# A nanobody against Chlorella prefoldin subunit 4

The target is subunit 4 of prefoldin, a chaperone complex, from the green alga Chlorella. The starting nanobody sits where a helix near the target's N-terminus lies beside its C-terminal loop. All structures and binding effects described here come from computation, with no experimental measurement behind them.

Target sequence: MSATVDVKLEDQQKINAFSRLNTKMHELEAQLAAKKSEAEDLDEAGNEVMLLGDEVVPYVVGECLVHLPREEVEEKVQQALDEAQARIREIEGEMRDVRARMQELKTTLYARFGSSINLED

Starting nanobody: QVQLQESGGGLVQAGGSLRLSCAASERTLSTYDVGWFRQAPGREREFLAQIRSSGSTTYYAESVKDRTTISRDNAKNTVYLEMNNLNADDTGIYFCAAGRVYLHGSEEEFDYWGQGTQVTVSS

Backbone model:
């Protein structure tokens, strides 16, 4: 270990900040994957409803299964899909911001500590 | 919450070897970097060795690197410290510690610590 470089409070604060951002990035990655899967399911569900002709379609409302006009279910599924896609864009934006802040810290900390620090997963 | 337990300490003859084990109460040790430290009587705790969660990268204090090996067996959720050619200066309490450690050997980055195991080297 290269312990000859004095570790200042500022350095430790930057390491702690990087650690918090890295944890946040992993949380966001998990949220993004889950929301993308939800959007894929909704898109598929919407395609299936569109192919059913002019029938009523079963739809879950809370704890109840109700039969609604196909057209109404198409609207509900599309609204849910739009909301999921909006959430995906929010998550991706936040991930972009976190990644940029992590890169700034990487540059500073590697310049300071060289091979004594490892900020990679 | 991770609880760590060291084992393998005790009385060892000078010139001999020790093999310490660090086991976790949960099967989450594989997600952590693990380090070994020791504290001799009247001395500050010193870093000995560290292994990354992946198991592919190890770091050693210069004073012991020529006779020390750290390894991990993720299937057994256990990390090992082997040290050869012991002498009286190796007497002390040996601790394992776990955390997400970016700066090698930095005690502040280890979140979880074992209770320690005594190693005494006799002539």
């Amino acid at each position: 270990m290269s312990a000859t470089v004095d570790v200042k409070l500022e350095d430790q604060q930057k390491i702690n900040a990087f650690s918090r951002l890295n944890t946040k990035m992993h949380e966001l990655e998990a949220q993004l994957a889950a929301k993308k899967s939800e959007a894929e399911d909704l898109d598929e569900a919407g395609n299936e409803v569109m192919l059913l002709g002019d029938e009523v379609v079963p739809y879950v409302v809370g704890e109840c299964l109700v039969h609604l006009p196909r057209e109404e279910v198409e609207e509900k599924v599309q609204q849910a899909l739009d909301e999921a896609q909006a959430r995906i864009r929010e998550i991706e934006g936040e991930m972009r911001d976190v990644r940029a802040r992590m890169q700034e810290l990487k540059t500073t900390l590697y310049a300071r500590f060289g091979s004594s620090i490892n900020l990679e997963d | 919450q991770v609880q760590l337990q060291e084992s393998g300490g005790g009385l060892v003859q000078a010139g001999g070897s020790l093999r310490l084990s660090c086991a976790a109460s949960e099967r989450t040790l594989s997600t952590y970097d693990v380090g070994w430290f020791r504290q001799a009587p009247g001395r500050e705790r010193e870093f000995l060795a560290q292994i990354r969660s992946s198991g592919s990268t190890t770091y050693y204090a210069e004073s012991v690197k020529d006779r020390t090996t750290i390894s991990r067996d993720n299937a057994k959720n256990t990390v090992y410290l082997e040290m050869n050619n012991l002498n009286a200066d190796d007497t002390g309490i040996y601790f394992c510690a776990a955390g997400r450690v970016y700066l090698h050997g930095s005690e502040e980055e280890f979140d979880y610590w074992g209770q320690g195991t005594q190693v005494t080297v006799s002539s």

Residues are numbered sequentially along each chain, without an antibody scheme. The binder's CDR3 supplies most of the starting interface through Tyr102, Leu103 and His104, while Arg52 and Tyr59 in CDR2 hydrogen-bond to the target's loop. Each trial is compared with the working design, the best so far, and its swaps carry forward only if it ranks better.

## Where CDR2 and CDR3 meet the target's loop

Trial 1 combines R52Q, Y59L and L103S. Binder Arg52 and Tyr59 hydrogen-bond to target Asn118, Arg52 also reaches the Glu120 backbone, and Leu103 rests against target Val7, Ile15, Phe113 and Ser116. The variant ranks far worse and cannot be placed reliably on the target. Serine probably leaves a hydrophobic patch uncovered, though disturbed CDR2 hydrogen bonds could matter as much.

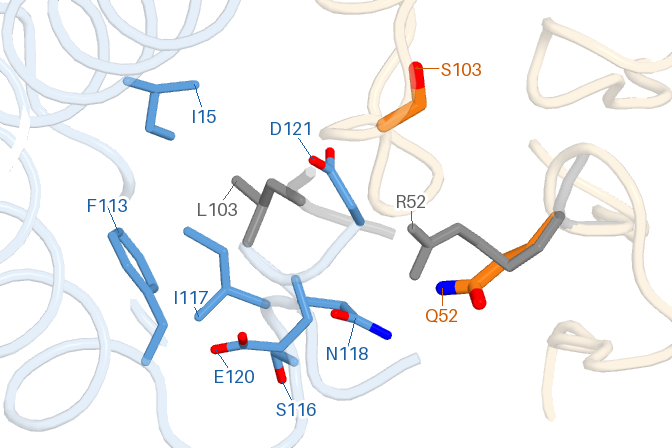
L103S and R52Q are overlaid on the earlier pose, with old side chains gray, new ones orange and target residues, including Ile15, Phe113 and Asn118, blue. Only one of the repeated predictions is pictured each time, with dashes for its possible hydrogen bonds; some don't hold up in repeat predictions, and the text doesn't count them.

Trial 2 makes Y102E, L103I and G105N, all in CDR3. Tyr102 lies against target Ile15, Phe18, Ser19, Ile117 and Leu119 and pairs its backbone with that of Asn118. Leu103 covers the adjoining patch, and Gly105 has no lasting contact. This design ranks far worse, with no dependable pose. A carboxylate among mostly nonpolar neighbours is a plausible cause, but the three swaps cannot be separated.

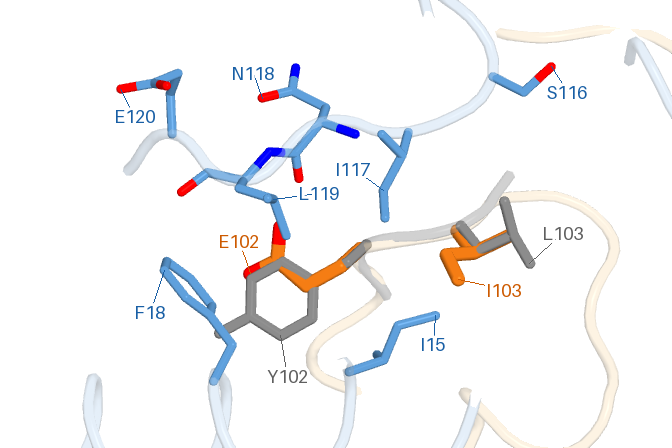
Y102E and L103I are overlaid on the earlier pose near target Ile15, Phe18 and Leu119.

Trial 3 tests R52H, H104L and E109V. Arg52 holds the target's loop, His104 touches target Met1 and the stretch from Ser115 to Asn118, and Glu109 only grazes target Gln12 and Ile15. The result ranks worse. Its placement is too uncertain to show new contacts, although changing two loop-facing residues together may weaken that side of the interface.

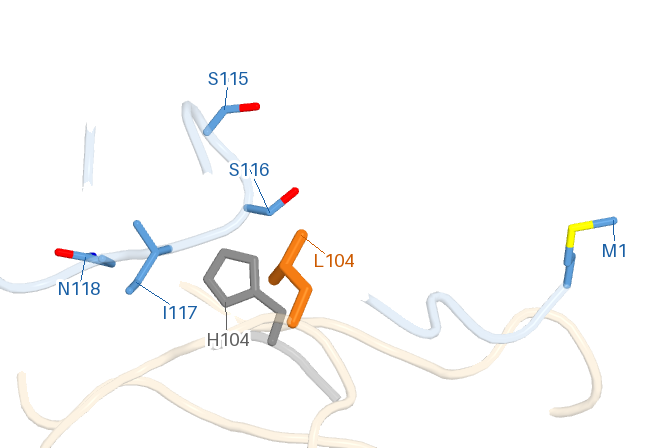
H104L is shown with target Met1 and Ser115 through Asn118.

Trial 4 makes H104P alone. The backbone of His104 hydrogen-bonds to that of target Ser116. Proline ranks worse and leaves the pose unresolved. It has no amide hydrogen to donate and restricts the chain's shape, either of which could upset the backbone pairing.

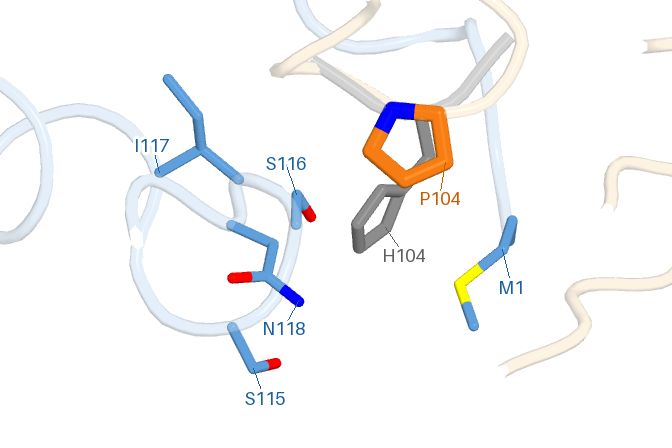
H104P appears beside target Ser115, Ser116, Ile117 and Asn118.

## CDR3 along the helix

Trial 5 is E109D, which shortens the acidic side chain that skims target Gln12 and Ile15. It ranks about the same, so Glu109 stays. The binder adopts a different pose, in which Asp109 forms a salt bridge with target Arg20. Because the whole arrangement shifts, that bridge may simply be traded for other interactions.

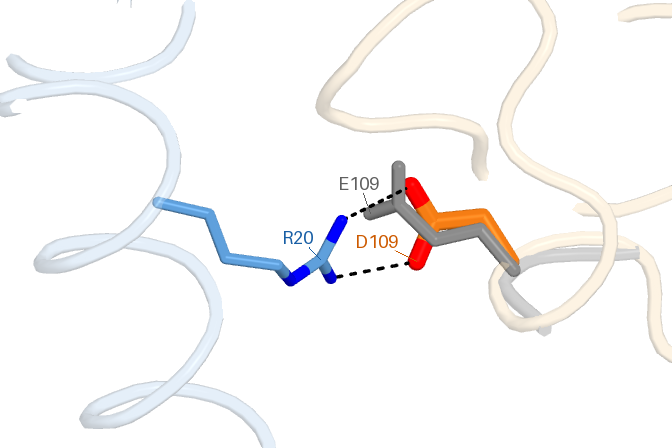
E109D is shown with target Arg20, with the old binder overlaid on the new pose.

Trial 6 pairs Y102E with E109T. Tyr102 spans the target's helix and loop, whereas Glu109 hardly reaches the helix. The pair ranks far worse and yields no trustworthy placement. Exchanging an aromatic ring for a charge is again a likely cost, though threonine may contribute.

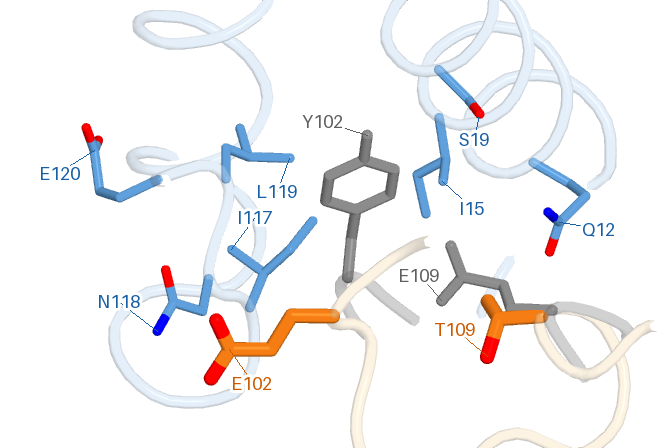
Y102E and E109T are overlaid on the earlier pose near target Gln12, Ile15 and Leu119.

Trial 7 joins Y102E to S106N, changing the ring beside target Phe18 and Leu119 along with a serine that has no stable partner. It ranks worse, and its contacts cannot be read with confidence. Every design carrying Glu102 has fallen behind despite different companion swaps, which suggests that this surface is unsuited to an acid.

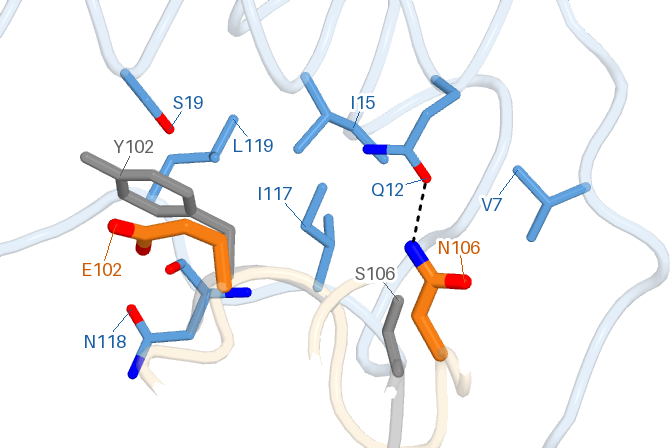
Y102E and S106N appear with target Val7, Ile15, Ser19 and Leu119.

Trial 8 combines H104Y and E109F. His104 lies along the target's loop, and Glu109 sits at the fringe of target Gln12 and Ile15. The variant ranks better and becomes the working design. Tyr104 keeps the backbone bond and packing with target Ser116, while Phe109 settles against Gln12 and Ile15. Elsewhere, binder Arg100 loses its salt bridge to target Asp121, and Leu103 loses target Val7. A phenyl ring probably suits the nonpolar Ile15 better than glutamate does, but neither swap is tested alone.

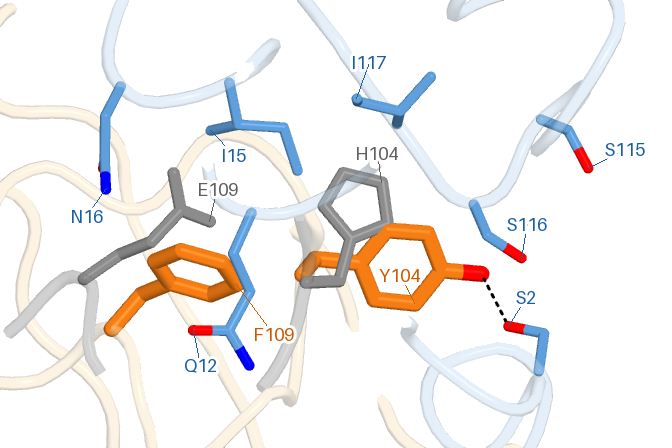
H104Y and E109F are shown with target Gln12, Ile15 and Ser116.

## Between helix and loop

Trial 9 makes R52Y, Y102L and E108Q. In the working design, Arg52 bonds to the backbone of target Asn118 and Glu120, Tyr102 contacts target Phe18, Ser19, Ile117 and Leu119, and Glu108 brushes target Val7 and Gln12. The combination ranks far worse. No reliable pose emerges, so the loss of either the arginine's bonds or the ring's packing remains only a possible explanation.

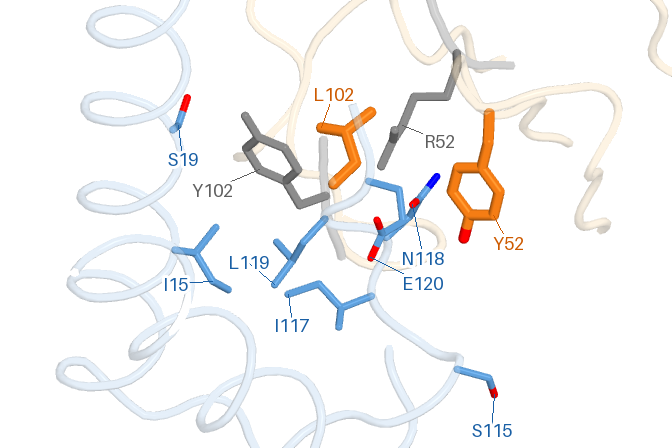
Y102L and R52Y appear near target Ser19, Asn118, Leu119 and Glu120.

Trial 10 isolates Y102L, replacing the ring that lies between target Phe18 and Leu119. This single swap ranks far worse, again without a settled placement. Hydrophobicity alone appears insufficient here, perhaps because leucine lacks the reach and flat face of an aromatic ring.

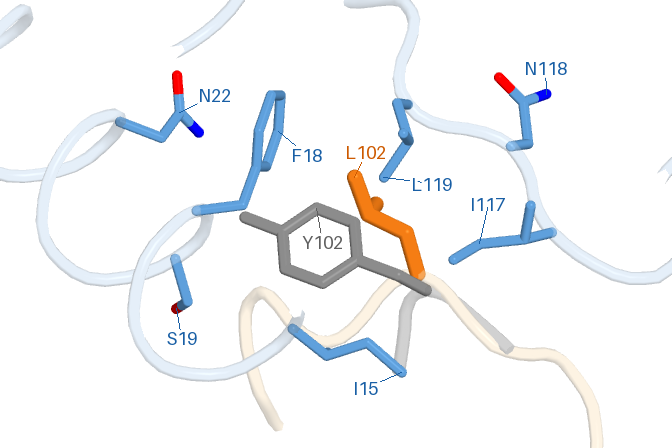
Y102L is shown among target Phe18, Ser19, Ile117 and Leu119.

Trial 11 makes Y102W at the same tyrosine, with the same target neighbours. Tryptophan ranks better and joins the working design. It keeps the backbone bond to target Asn118 and the packing against Phe18, Ser19 and Leu119. It gives up Ile117 but reaches Ile15, Asn22 and Asp121, and it hydrogen-bonds to Ser19. The larger indole likely covers more of the helix while offering a polar group to the serine.

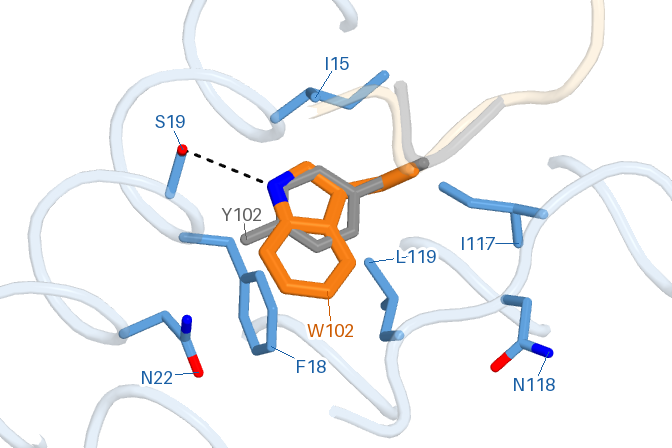
Y102W is shown among target Ile15, Phe18, Ser19, Asn22 and Leu119.

Trial 12 tests Y59P, L103M and Y104W. Tyr59 now has no persistent contact, Leu103 nestles against target Ile15, Phe113, Ser116 and Ile117, and Tyr104 both touches and hydrogen-bonds to target Ser116 and Asn118. The design ranks far worse, and its position on the target is uncertain. Methionine or tryptophan may fit these close contacts poorly, or proline may distort the binder's own strand.

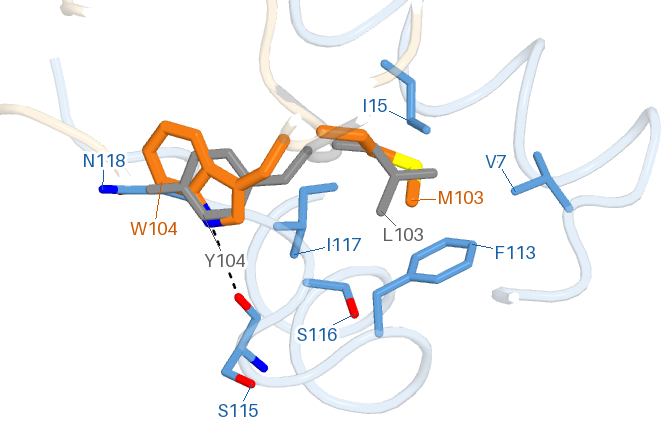
L103M and Y104W appear with target Ile15, Phe113, Ser116 and Asn118.

## The flanks of the interface

Trial 13 pairs R52H with F109V. Arg52 bonds to the target backbone at Asn118 and Glu120, while Phe109 covers target Gln12 and Ile15. Together the swaps rank far worse and give no credible pose. Both new side chains are shorter and may fail to reach their partners, though their shares of the loss are unknown.

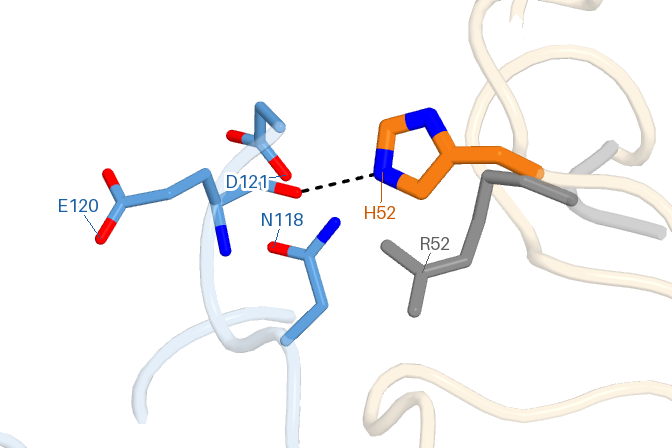
R52H is shown beside target Asn118, Glu120 and Asp121.

Trial 14 combines T58P, S106V and E108Y. Thr58 in CDR2 makes no regular contact, Ser106 grazes target Val7, and Glu108 lightly meets target Val7 and Gln12. This variant ranks better, and all three swaps enter the working design. Tyr108 lies against target Gln12 and hydrogen-bonds to Asn16, whereas Pro58 and Val106 gain no contacts. That makes tyrosine the most visible candidate, but the other two could help by shaping the binder's loops.

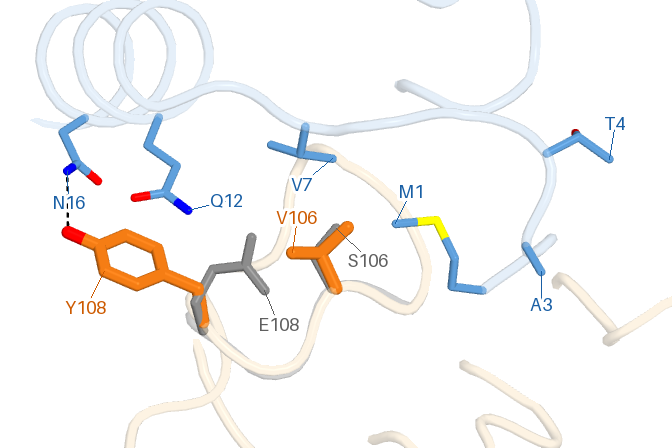
E108Y and S106V appear with target Val7, Gln12 and Asn16.

Trial 15 makes W102L and V106Y. Trp102 covers target Ile15, Phe18, Ser19, Asn22 and Leu119, while Val106 scarcely reaches target Val7. The pair ranks far worse, with no clear placement. Leucine at 102 has already done poorly alone, so losing the indole probably explains much of this, and the effect of Tyr106 stays unknown.

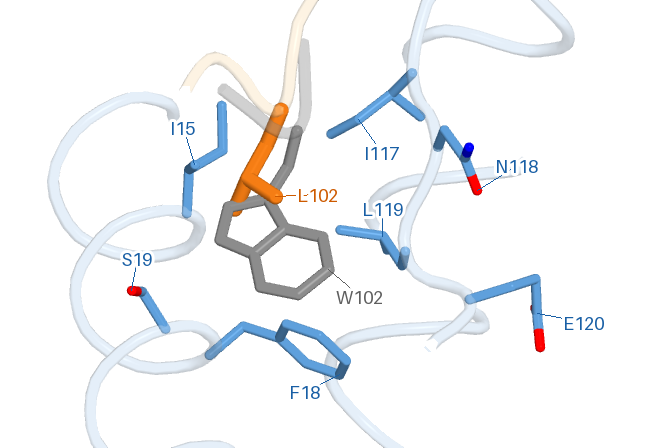
W102L is shown among target Ile15, Phe18, Ser19 and Leu119.

Trial 16 is Y108W, replacing the tyrosine that touches target Gln12 and bonds to Asn16. It ranks far worse. Trp108 still rests on Gln12, but the hydrogen bond is gone. Tyrosine's hydroxyl seems to suit this polar part of the helix. The earlier Glu108 also lacks that bond, however, so the contacts do not fully explain so large a drop, and the indole's bulk may add to it.

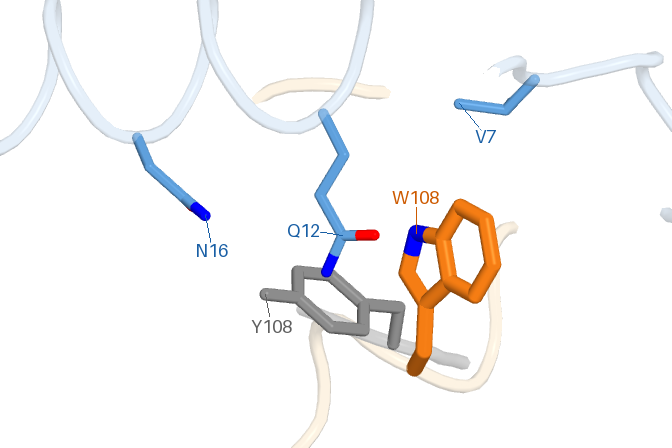
Y108W is shown with target Val7, Gln12 and Asn16.

## The whole interface

The best design comes from trial 14 and carries T58P, Y102W, H104Y, S106V, E108Y and E109F. It ranks far better than the start, and its interface is predicted with moderate confidence.

Final nanobody: QVQLQESGGGLVQAGGSLRLSCAASERTLSTYDVGWFRQAPGREREFLAQIRSSGSTPYYAESVKDRTTISRDNAKNTVYLEMNNLNADDTGIYFCAAGRVWLYGVEYFFDYWGQGTQVTVSS

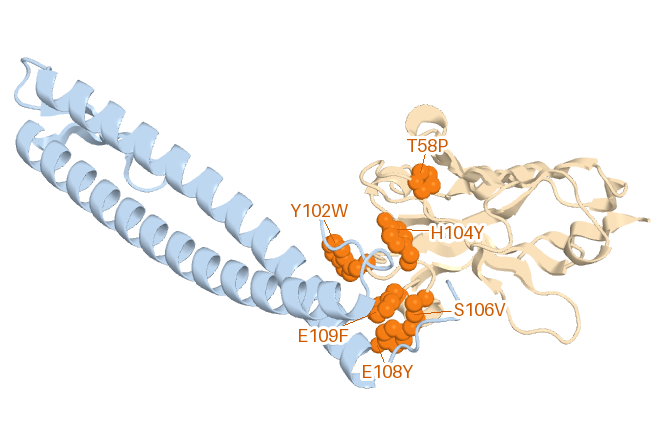
The final complex has the target in pale blue and the binder in pale orange, with side chains that differ from the start as orange spheres.

The predictions favor an aromatic-rich CDR3 that covers the target's helix while pairing its backbone, at binder positions 102 and 104, with target Asn118 and Ser116. Single swaps give the clearest preferences. Position 102 wants a large ring, with tryptophan ahead of tyrosine and leucine far behind. Position 108 prefers tyrosine, which can bond to target Asn16, over tryptophan.

The remaining preferences rest on combined swaps and are less certain. They point to leucine at 103 against target Ile15 and Phe113, tyrosine at 104 along the loop, phenylalanine at 109 over target Gln12 and Ile15, and arginine at 52 to reach the loop's backbone. Pro58 and Val106 have no demonstrated role of their own. The predictions argue against an acid or a smaller aliphatic side chain at 102, proline at 104, tryptophan at 108 and, more tentatively, replacing Arg52 or Leu103.